Tuning a nanobody against an HxlR-type helix-turn-helix protein

The target is a bacterial HTH hxlR-type domain-containing protein: MQQVPYVCGLAPAIDVISGKWKALLLWAIAEKPCRFGELKRAVPGITEKMLIQHLRELEADGIVHREVFHEIPPKVVYSATELGASLNKALEPLGAWGDAHITEISARRQRKASAISHGSESM

The starting binder is a 117-residue nanobody: QVQLVESGGGLVQAGDSLRLSCAASGRTFGIVLLGWFRQAPGKERERVASIAVITDATDYADSVKGRFTISRDNAKRTLYLQMNTLKPEDTAVYYCAAQTVRFRTYWGQGTQVTVSS

Computed backbone of the complex, before any changes:
């Protein structure tokens, strides 16, 4: 069975950082190498299960590198690869766009939610 | 990067309510925790309430639990603290704070709340 190829480069970039946690994790890791516990504290509300899953996915995509240092007890550190650092830099203008427009986007979503609720009541 | 401006402080009597506001402007990407802190004269600054940006999970200091409510309005980029049943010991300068995923904390200039007996 054939895989559907990506149509353009934007789709794989978005897929790599999809969800509410991965972009934040990459942003933290790109500053400096981080241990698992540091990342968990850095993103309040993420569960250990989700953090493990996202780190595995980022590693599999070549974005994050997981290294084990031979000491007692073993030290595990996550760092950004060159690919991951380049993706993180590419995300900066998208973040700036979000900051500039979040108020308007949020307001439009509130109006849409009101319109749906009003229309439902009319039915 | 992010700028935080508090408002809504003032002089009230014990038992009264006040609502504090914190308007955020500038860059907010990477902010994962918002909170209210307070500092009474001669005391260390203490956390009053916090809210996790992604989950909306809240946490309160024991001294304000049940009386204070933290909330936010993303459309207005504003954080709120509803303070009910105010006591003289709630008298302090109240600060809005935002923490990034890189553990950088940004502070507002503070707003004075004074509760007279």
């Amino acid at each position: 069975m054939q895989q559907v190829p990506y149509v353009c480069g934007l789709a794989p970039a978005i897929d790599v950082i999809s969800g509410k946690w991965k972009a934040l994790l990459l942003w933290a890791i790109a500053e400096k190498p981080c241990r698992f516990g540091e990342l968990k504290r850095a993103v309040p509300g993420i569960t250990e299960k989700m953090l493990i899953q996202h780190l595995r996915e980022l590693e599999a995509d070549g974005i994050v590198h997981r290294e084990v240092f031979h000491e007692i007890p073993p030290k595990v550190v996550y760092s950004a690869t060159e690919l991951g650092a380049s993706l993180n830099k590419a995300l900066e203008p998208l973040g700036a766009w979000g900051d500039a427009h979040i108020t308007e986007i949020s307001a439009r979503r509130q109006r849409k939610a009101s319109a749906i609720s009003h229309g439902s009541e009319s039915m | 990067q992010v700028q935080l401006v508090e408002s809504g402080g003032g002089l009230v009597q014990a038992g009264d309510s006040l609502r504090l506001s914190c308007a955020a402007s500038g860059r907010t990407f990477g902010i994962v925790l918002l909170g209210w802190f307070r500092q009474a004269p001669g005391k260390e600054r203490e956390r009053v309430a916090s809210i996790a940006v992604i989950t909306d999970a809240t946490d309160y200091a024991d001294s304000v639990k049940g009386r204070f409510t933290i909330s936010r309005d993303n459309a207005k980029r504003t954080l709120y603290l509803q303070m009910n049943t105010l006591k003289p010991e709630d008298t302090a300068v109240y600060y809005c704070a935002a923490q990034t995923v890189r553990f950088r904390t940004y502070w507002g200039q503070g707003t004075q709340v004074t509760v007279s007996s």

The largely helical site offers nonpolar surface at target W21, L24, W27, A42 and P44, alongside charged target K20, E31, R41 and D99. The binder's CDR1 loop meets target L24, W27, P44 and D99, CDR2 lies around target W21, and CDR3 spans target W27 to A42.

Numbering is sequential along each chain, and residues belong to the binder unless marked as the target's. All structures and outcomes here are predictions, with no measurements behind them. Each step changes the parent sequence, meaning the best design so far.

1. Is complex formation favoured or disfavoured by V32→D, A52→V and F103→Y? It is predicted to be strongly disfavoured, with no reliable placement of the binder. In the parent sequence, V32 rests against target L24 and P44, A52 grazes target P44, and F103 covers target R41 and A42. Burying aspartate on a nonpolar patch is a plausible cost, though the changes cannot be separated.

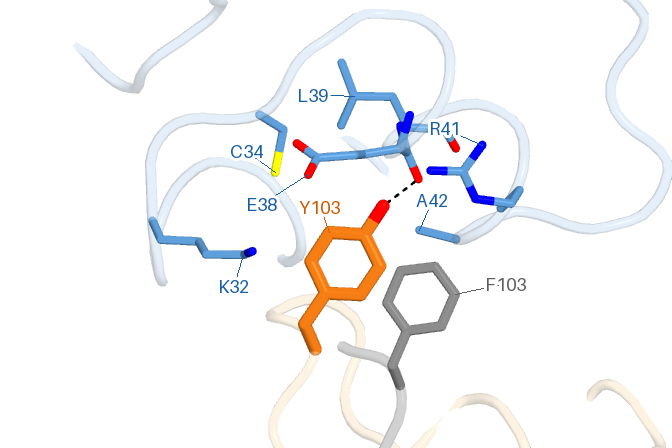
F103→Y near target E38, R41 and A42, with the old side chain gray, the new one orange and target residues blue. Dashes in these pictures mark polar contacts in a single prediction; the description keeps to bonds found in a majority of the models.

2. Can T100→R and R102→E be regarded as beneficial? No, they are predicted to be detrimental, leaving the binding geometry uncertain. Both original CDR3 residues lean on target W27, and R102 also hydrogen-bonds to its backbone and forms a salt bridge with target E31. Glutamate would probably turn that attraction into repulsion.

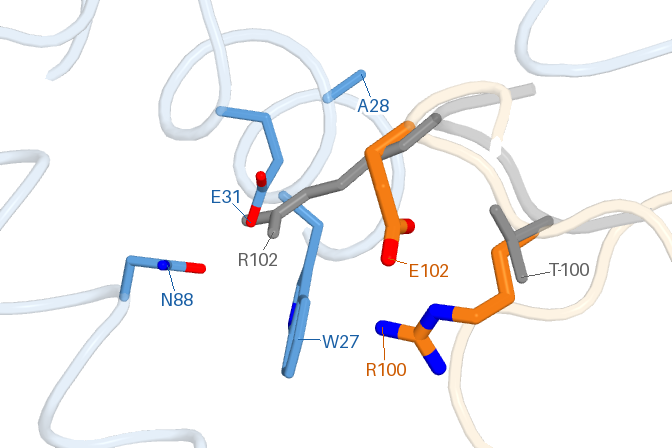
T100→R and R102→E near target W27 and E31.

3. What happens when the binder carries R27→Y and G30→K? Predicted binding deteriorates, and no clear arrangement emerges. In CDR1, R27 only brushes target W27 and D99, and G30 target L24 and W27. Such light contacts explain little, although lysine may not fit where glycine does.

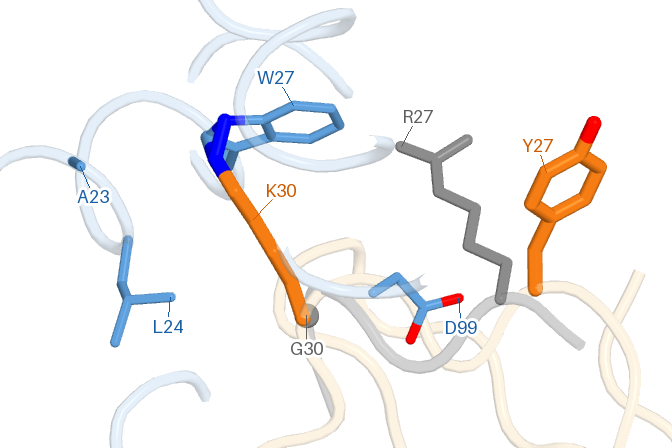
R27→Y and G30→K near target L24, W27 and D99.

4. How do I54→M and T100→D alter the interaction? They leave it about the same in the model, so neither is kept. In CDR2, M54 retains isoleucine's packing against target K20, W21 and L24 and adds a backbone hydrogen bond to target K20. Position 100 leaves target W27, while R104 gains a salt bridge to target E31. Gains and losses may cancel.

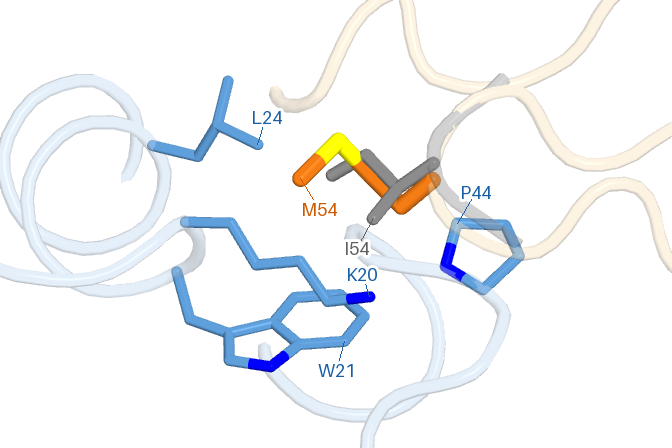
I54→M near target K20, W21 and L24.

5. Do F29→Y, I54→M and Q99→R raise binding? They are predicted to, and all three enter the parent sequence. Y29 preserves the contacts with target W27 and D99, and M54 repeats its backbone bond. Where Q99 had no lasting partner, the longer arginine hydrogen-bonds to the backbone of target R41. Framework D73 also bonds to target Q110. The added bonds may help collectively.

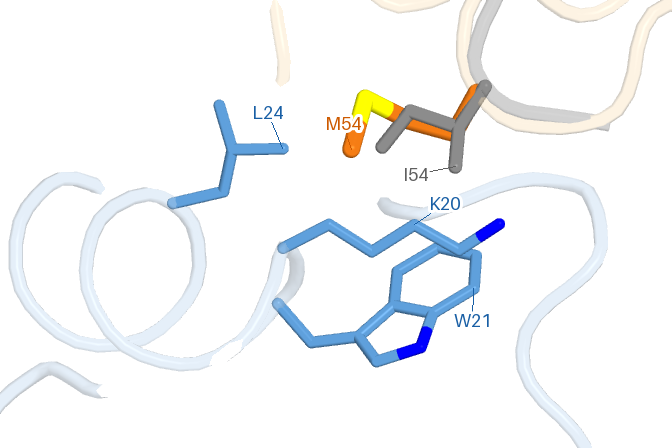
I54→M beside target K20, W21 and L24.

6. Would V32→F and R104→Q disrupt binding? Yes, predicted binding is severely disrupted, with no dependable complex. R104 has no stable contact in this parent sequence, so suspicion falls on position 32, where a phenyl ring may be too large for valine's place against target L24 and P44.

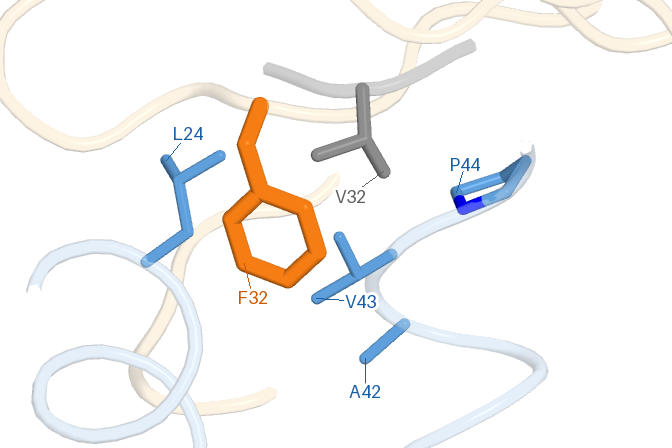
V32→F near target L24 and P44.

7. Is complex formation favoured or disfavoured by R99→E and F103→L? It is disfavoured in the prediction. E99 loses the bond to the backbone of target R41, as expected of a side chain that cannot donate one. L103 keeps target A42 but no longer reaches target R41, and T100 slips off target W27.

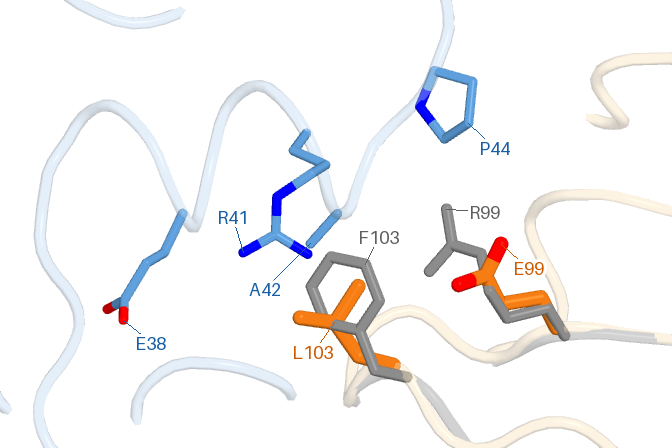
R99→E and F103→L near target R41 and A42.

8. Can L33→R and R102→M be regarded as beneficial? No, they are computed to be highly detrimental, and the binder finds no convincing position. Arginine puts charge where L33 touches target P44, while methionine lacks the donor groups that R102 can offer the backbone of target W27. Either could be responsible.

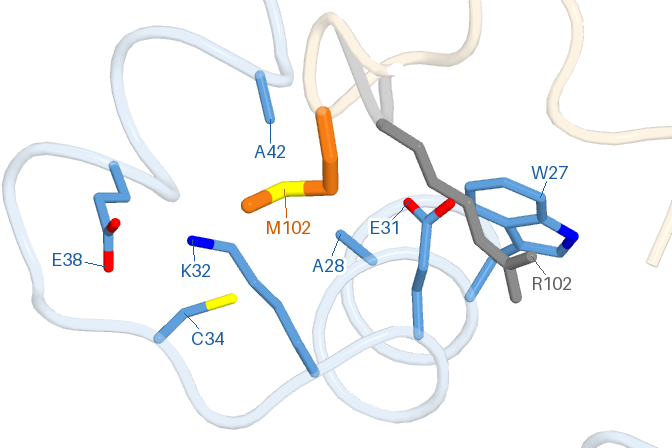
R102→M near target W27 and E31.

9. What happens when the binder carries L33→M and T100→V? Predicted binding deteriorates sharply. M33 still meets target P44, but V100 leaves target W27, R102 loses its bond to that residue's backbone, and R104 pairs with target E31. Step 4 tolerates the same lost contact at position 100, so the R102 bond may matter more, though the contacts hardly explain so large a drop.

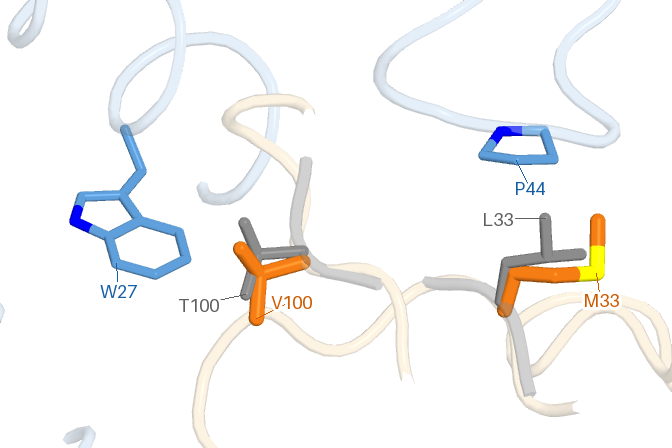
L33→M and T100→V near target W27 and P44.

10. How do A52→L and T100→D alter the interaction? The modelled interaction is enhanced, and both are kept. Leucine offers target P44 more nonpolar surface than alanine does. D100 gives up target W27, but V101 gains target L24 and R104 forms a salt bridge with target E31. These gains apparently also outweigh the contacts that L33, T55 and D73 lose with target P44, W21 and Q110, respectively.

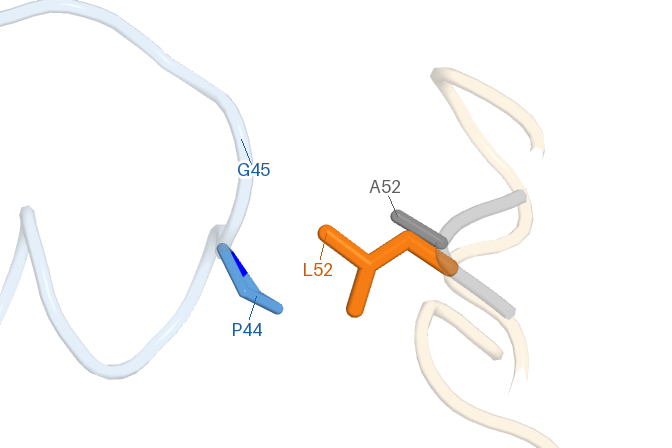
A52→L near target P44 and G45.

11. Do D56→S and V101→A raise binding? They do in the prediction, and both join the parent sequence. Position 56 has no persistent contact before or after, but neighbouring T55 regains target W21. A101 keeps target L24 and W27 while releasing target A28. The smaller side chain may let CDR3 settle, or removing a charge may help CDR2.

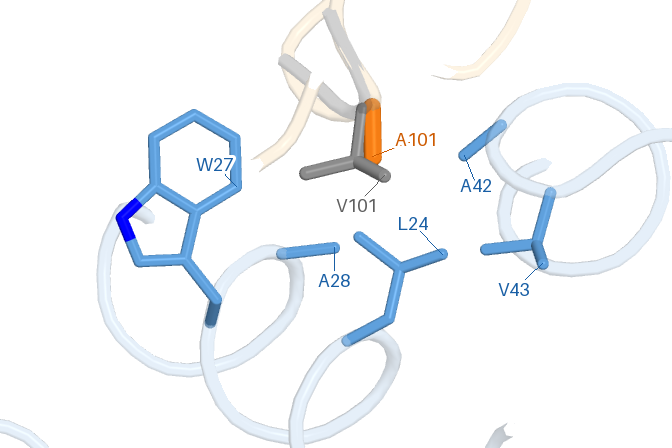
V101→A near target L24, W27 and A28.

12. Would Y29→F, M54→L and F103→M disrupt binding? No, predicted binding looks undisturbed, and the parent sequence stands. F29 still meets target W27, and L54 reproduces methionine's contacts, suggesting that similar side chains suffice. M103 holds target A42 but not target R41, and A101 loses target L24, at little apparent net cost.

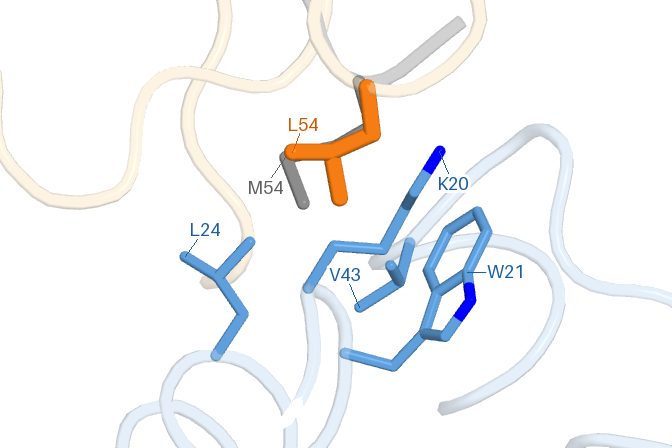
M54→L near target K20, W21 and L24.

13. Is complex formation favoured or disfavoured by R27→I and L52→I? It is predicted to be disfavoured. Position 27 still skims target D99 and position 52 still touches target P44. However, M54 loses target L24, while A75 and A101 gain contacts with target T103 and A42. Isoleucine's branching may shift CDR2, or the lost charge near target D99 may matter.

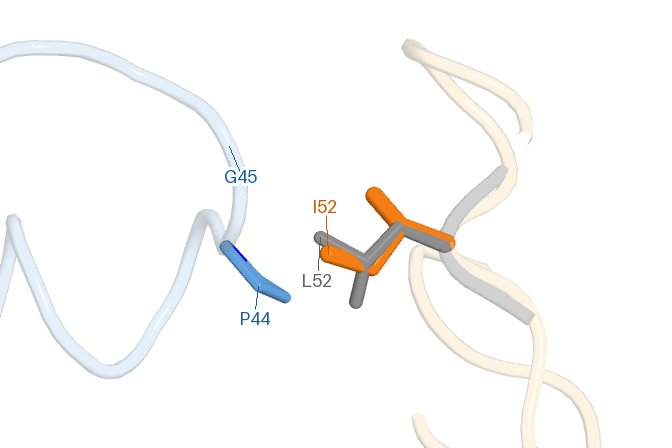
L52→I near target P44 and G45.

14. Can G30→Q, R102→S and R104→Y be regarded as beneficial? No, they are predicted to be very detrimental, giving no trustworthy complex. Both arginines facing target E31 disappear, including the one bonded to target W27, and glutamine adds bulk near target L24 and W27. Losing the positive charges is a likely contributor.

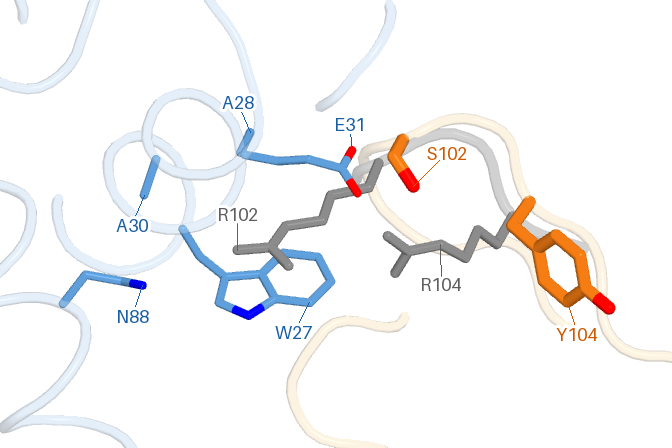
R102→S and R104→Y, overlaid on the earlier design's pose, near target W27 and E31.

15. What happens when the binder carries L52→D, D100→N and F103→Y? Predicted binding stays roughly level, and none is kept. D52 trades packing against target P44 for a hydrogen bond to the backbone of target G45. N100 touches target W27, as D100 now does. Y103 retains the ring's contacts and bonds to the backbones of target E38 and A42. R27 pairs with target D99, and L33 replaces V32 on target P44. The cost of stripping water from polar groups may offset the new bonds.

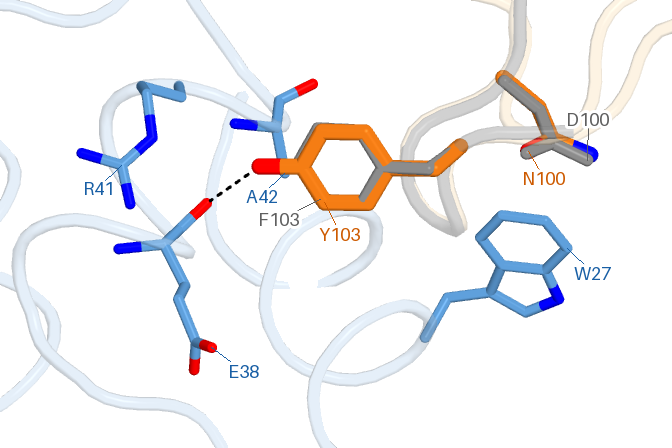
D100→N and F103→Y near target W27, E38, R41 and A42.

16. How do R102→I, F103→I and R104→L alter the interaction? The computed interaction is greatly diminished, with no settled placement. Aliphatic side chains can neither hydrogen-bond to target W27 nor pair with target E31, and the ring over target R41 is gone. Hydrophobicity alone seems insufficient here.

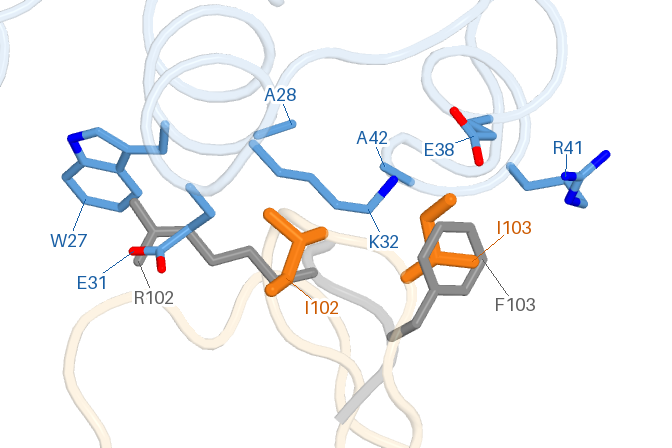
R102→I and F103→I near target W27, E31 and R41.

17. Would Y29→R and R102→I disrupt binding? Yes, severe disruption is predicted, and the binder cannot be placed reliably. Both original residues lie against target W27, so removing the aromatic ring and the hydrogen-bonding arginine together probably undoes the hold on that tryptophan.

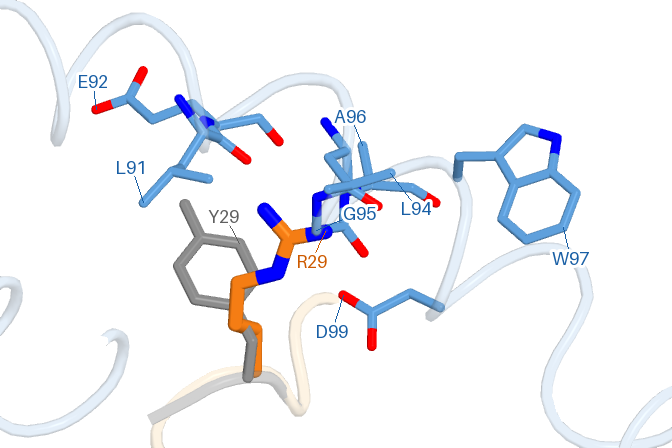
Y29→R, overlaid on the earlier design's pose, near target G95 and D99.

18. Is complex formation favoured or disfavoured by G30→Q, L52→Q and F103→L? It is disfavoured in the model. Q30 reaches target W27, perhaps displacing Y29, which moves from there to target D99. Q52 keeps target P44, but L103 loses target R41 and A101 loses target L24.

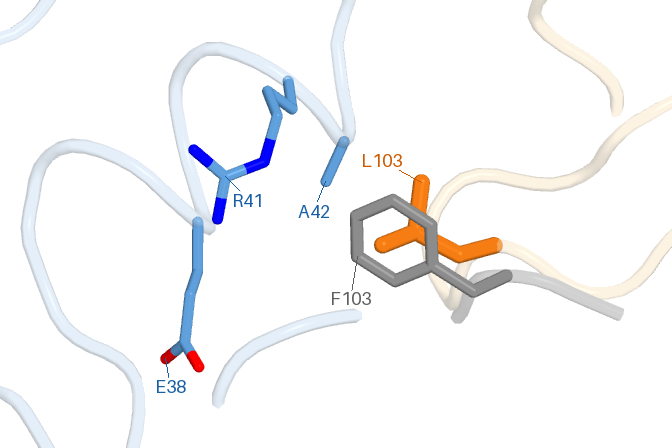
F103→L near target E38, R41 and A42.

The best design comes from step 11 and is predicted to bind far better than the start. It carries F29→Y, A52→L, I54→M, D56→S, Q99→R, T100→D and V101→A: QVQLVESGGGLVQAGDSLRLSCAASGRTYGIVLLGWFRQAPGKERERVASILVMTSATDYADSVKGRFTISRDNAKRTLYLQMNTLKPEDTAVYYCAARDARFRTYWGQGTQVTVSS

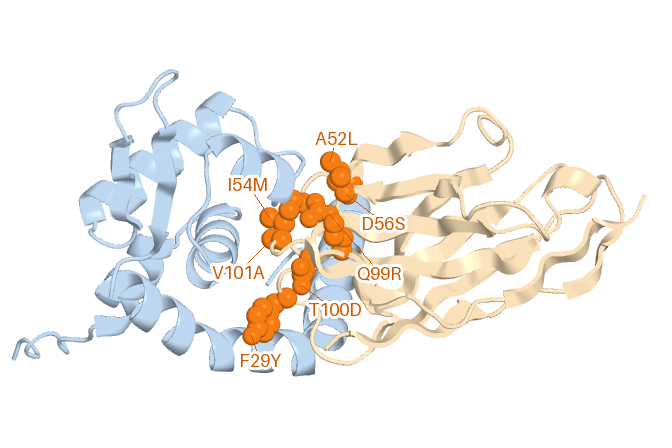
The final complex, with the target pale blue, the binder pale orange and side chains that differ from the start as orange spheres.

What does this target want? Since changes always come in groups, individual preferences are inferences. The predictions favour an aromatic residue at 29 and a small one at 101 against target W27, compact valine at 32 against target L24 and P44, and methionine or leucine at 54 beside target W21. Leucine at 52 suits target P44, though aspartate can be accommodated.

Around this nonpolar centre, they favour arginines at 99, 102 and 104, serving the backbones of target R41 and W27 and the charge of target E31. An aromatic ring at 103 covers target R41 and A42, while the unvaried T28 and R77 hydrogen-bond to target D99. The predictions argue against charge or bulk at 32, long side chains at 30, leucine at 103 and, most consistently, replacing R102.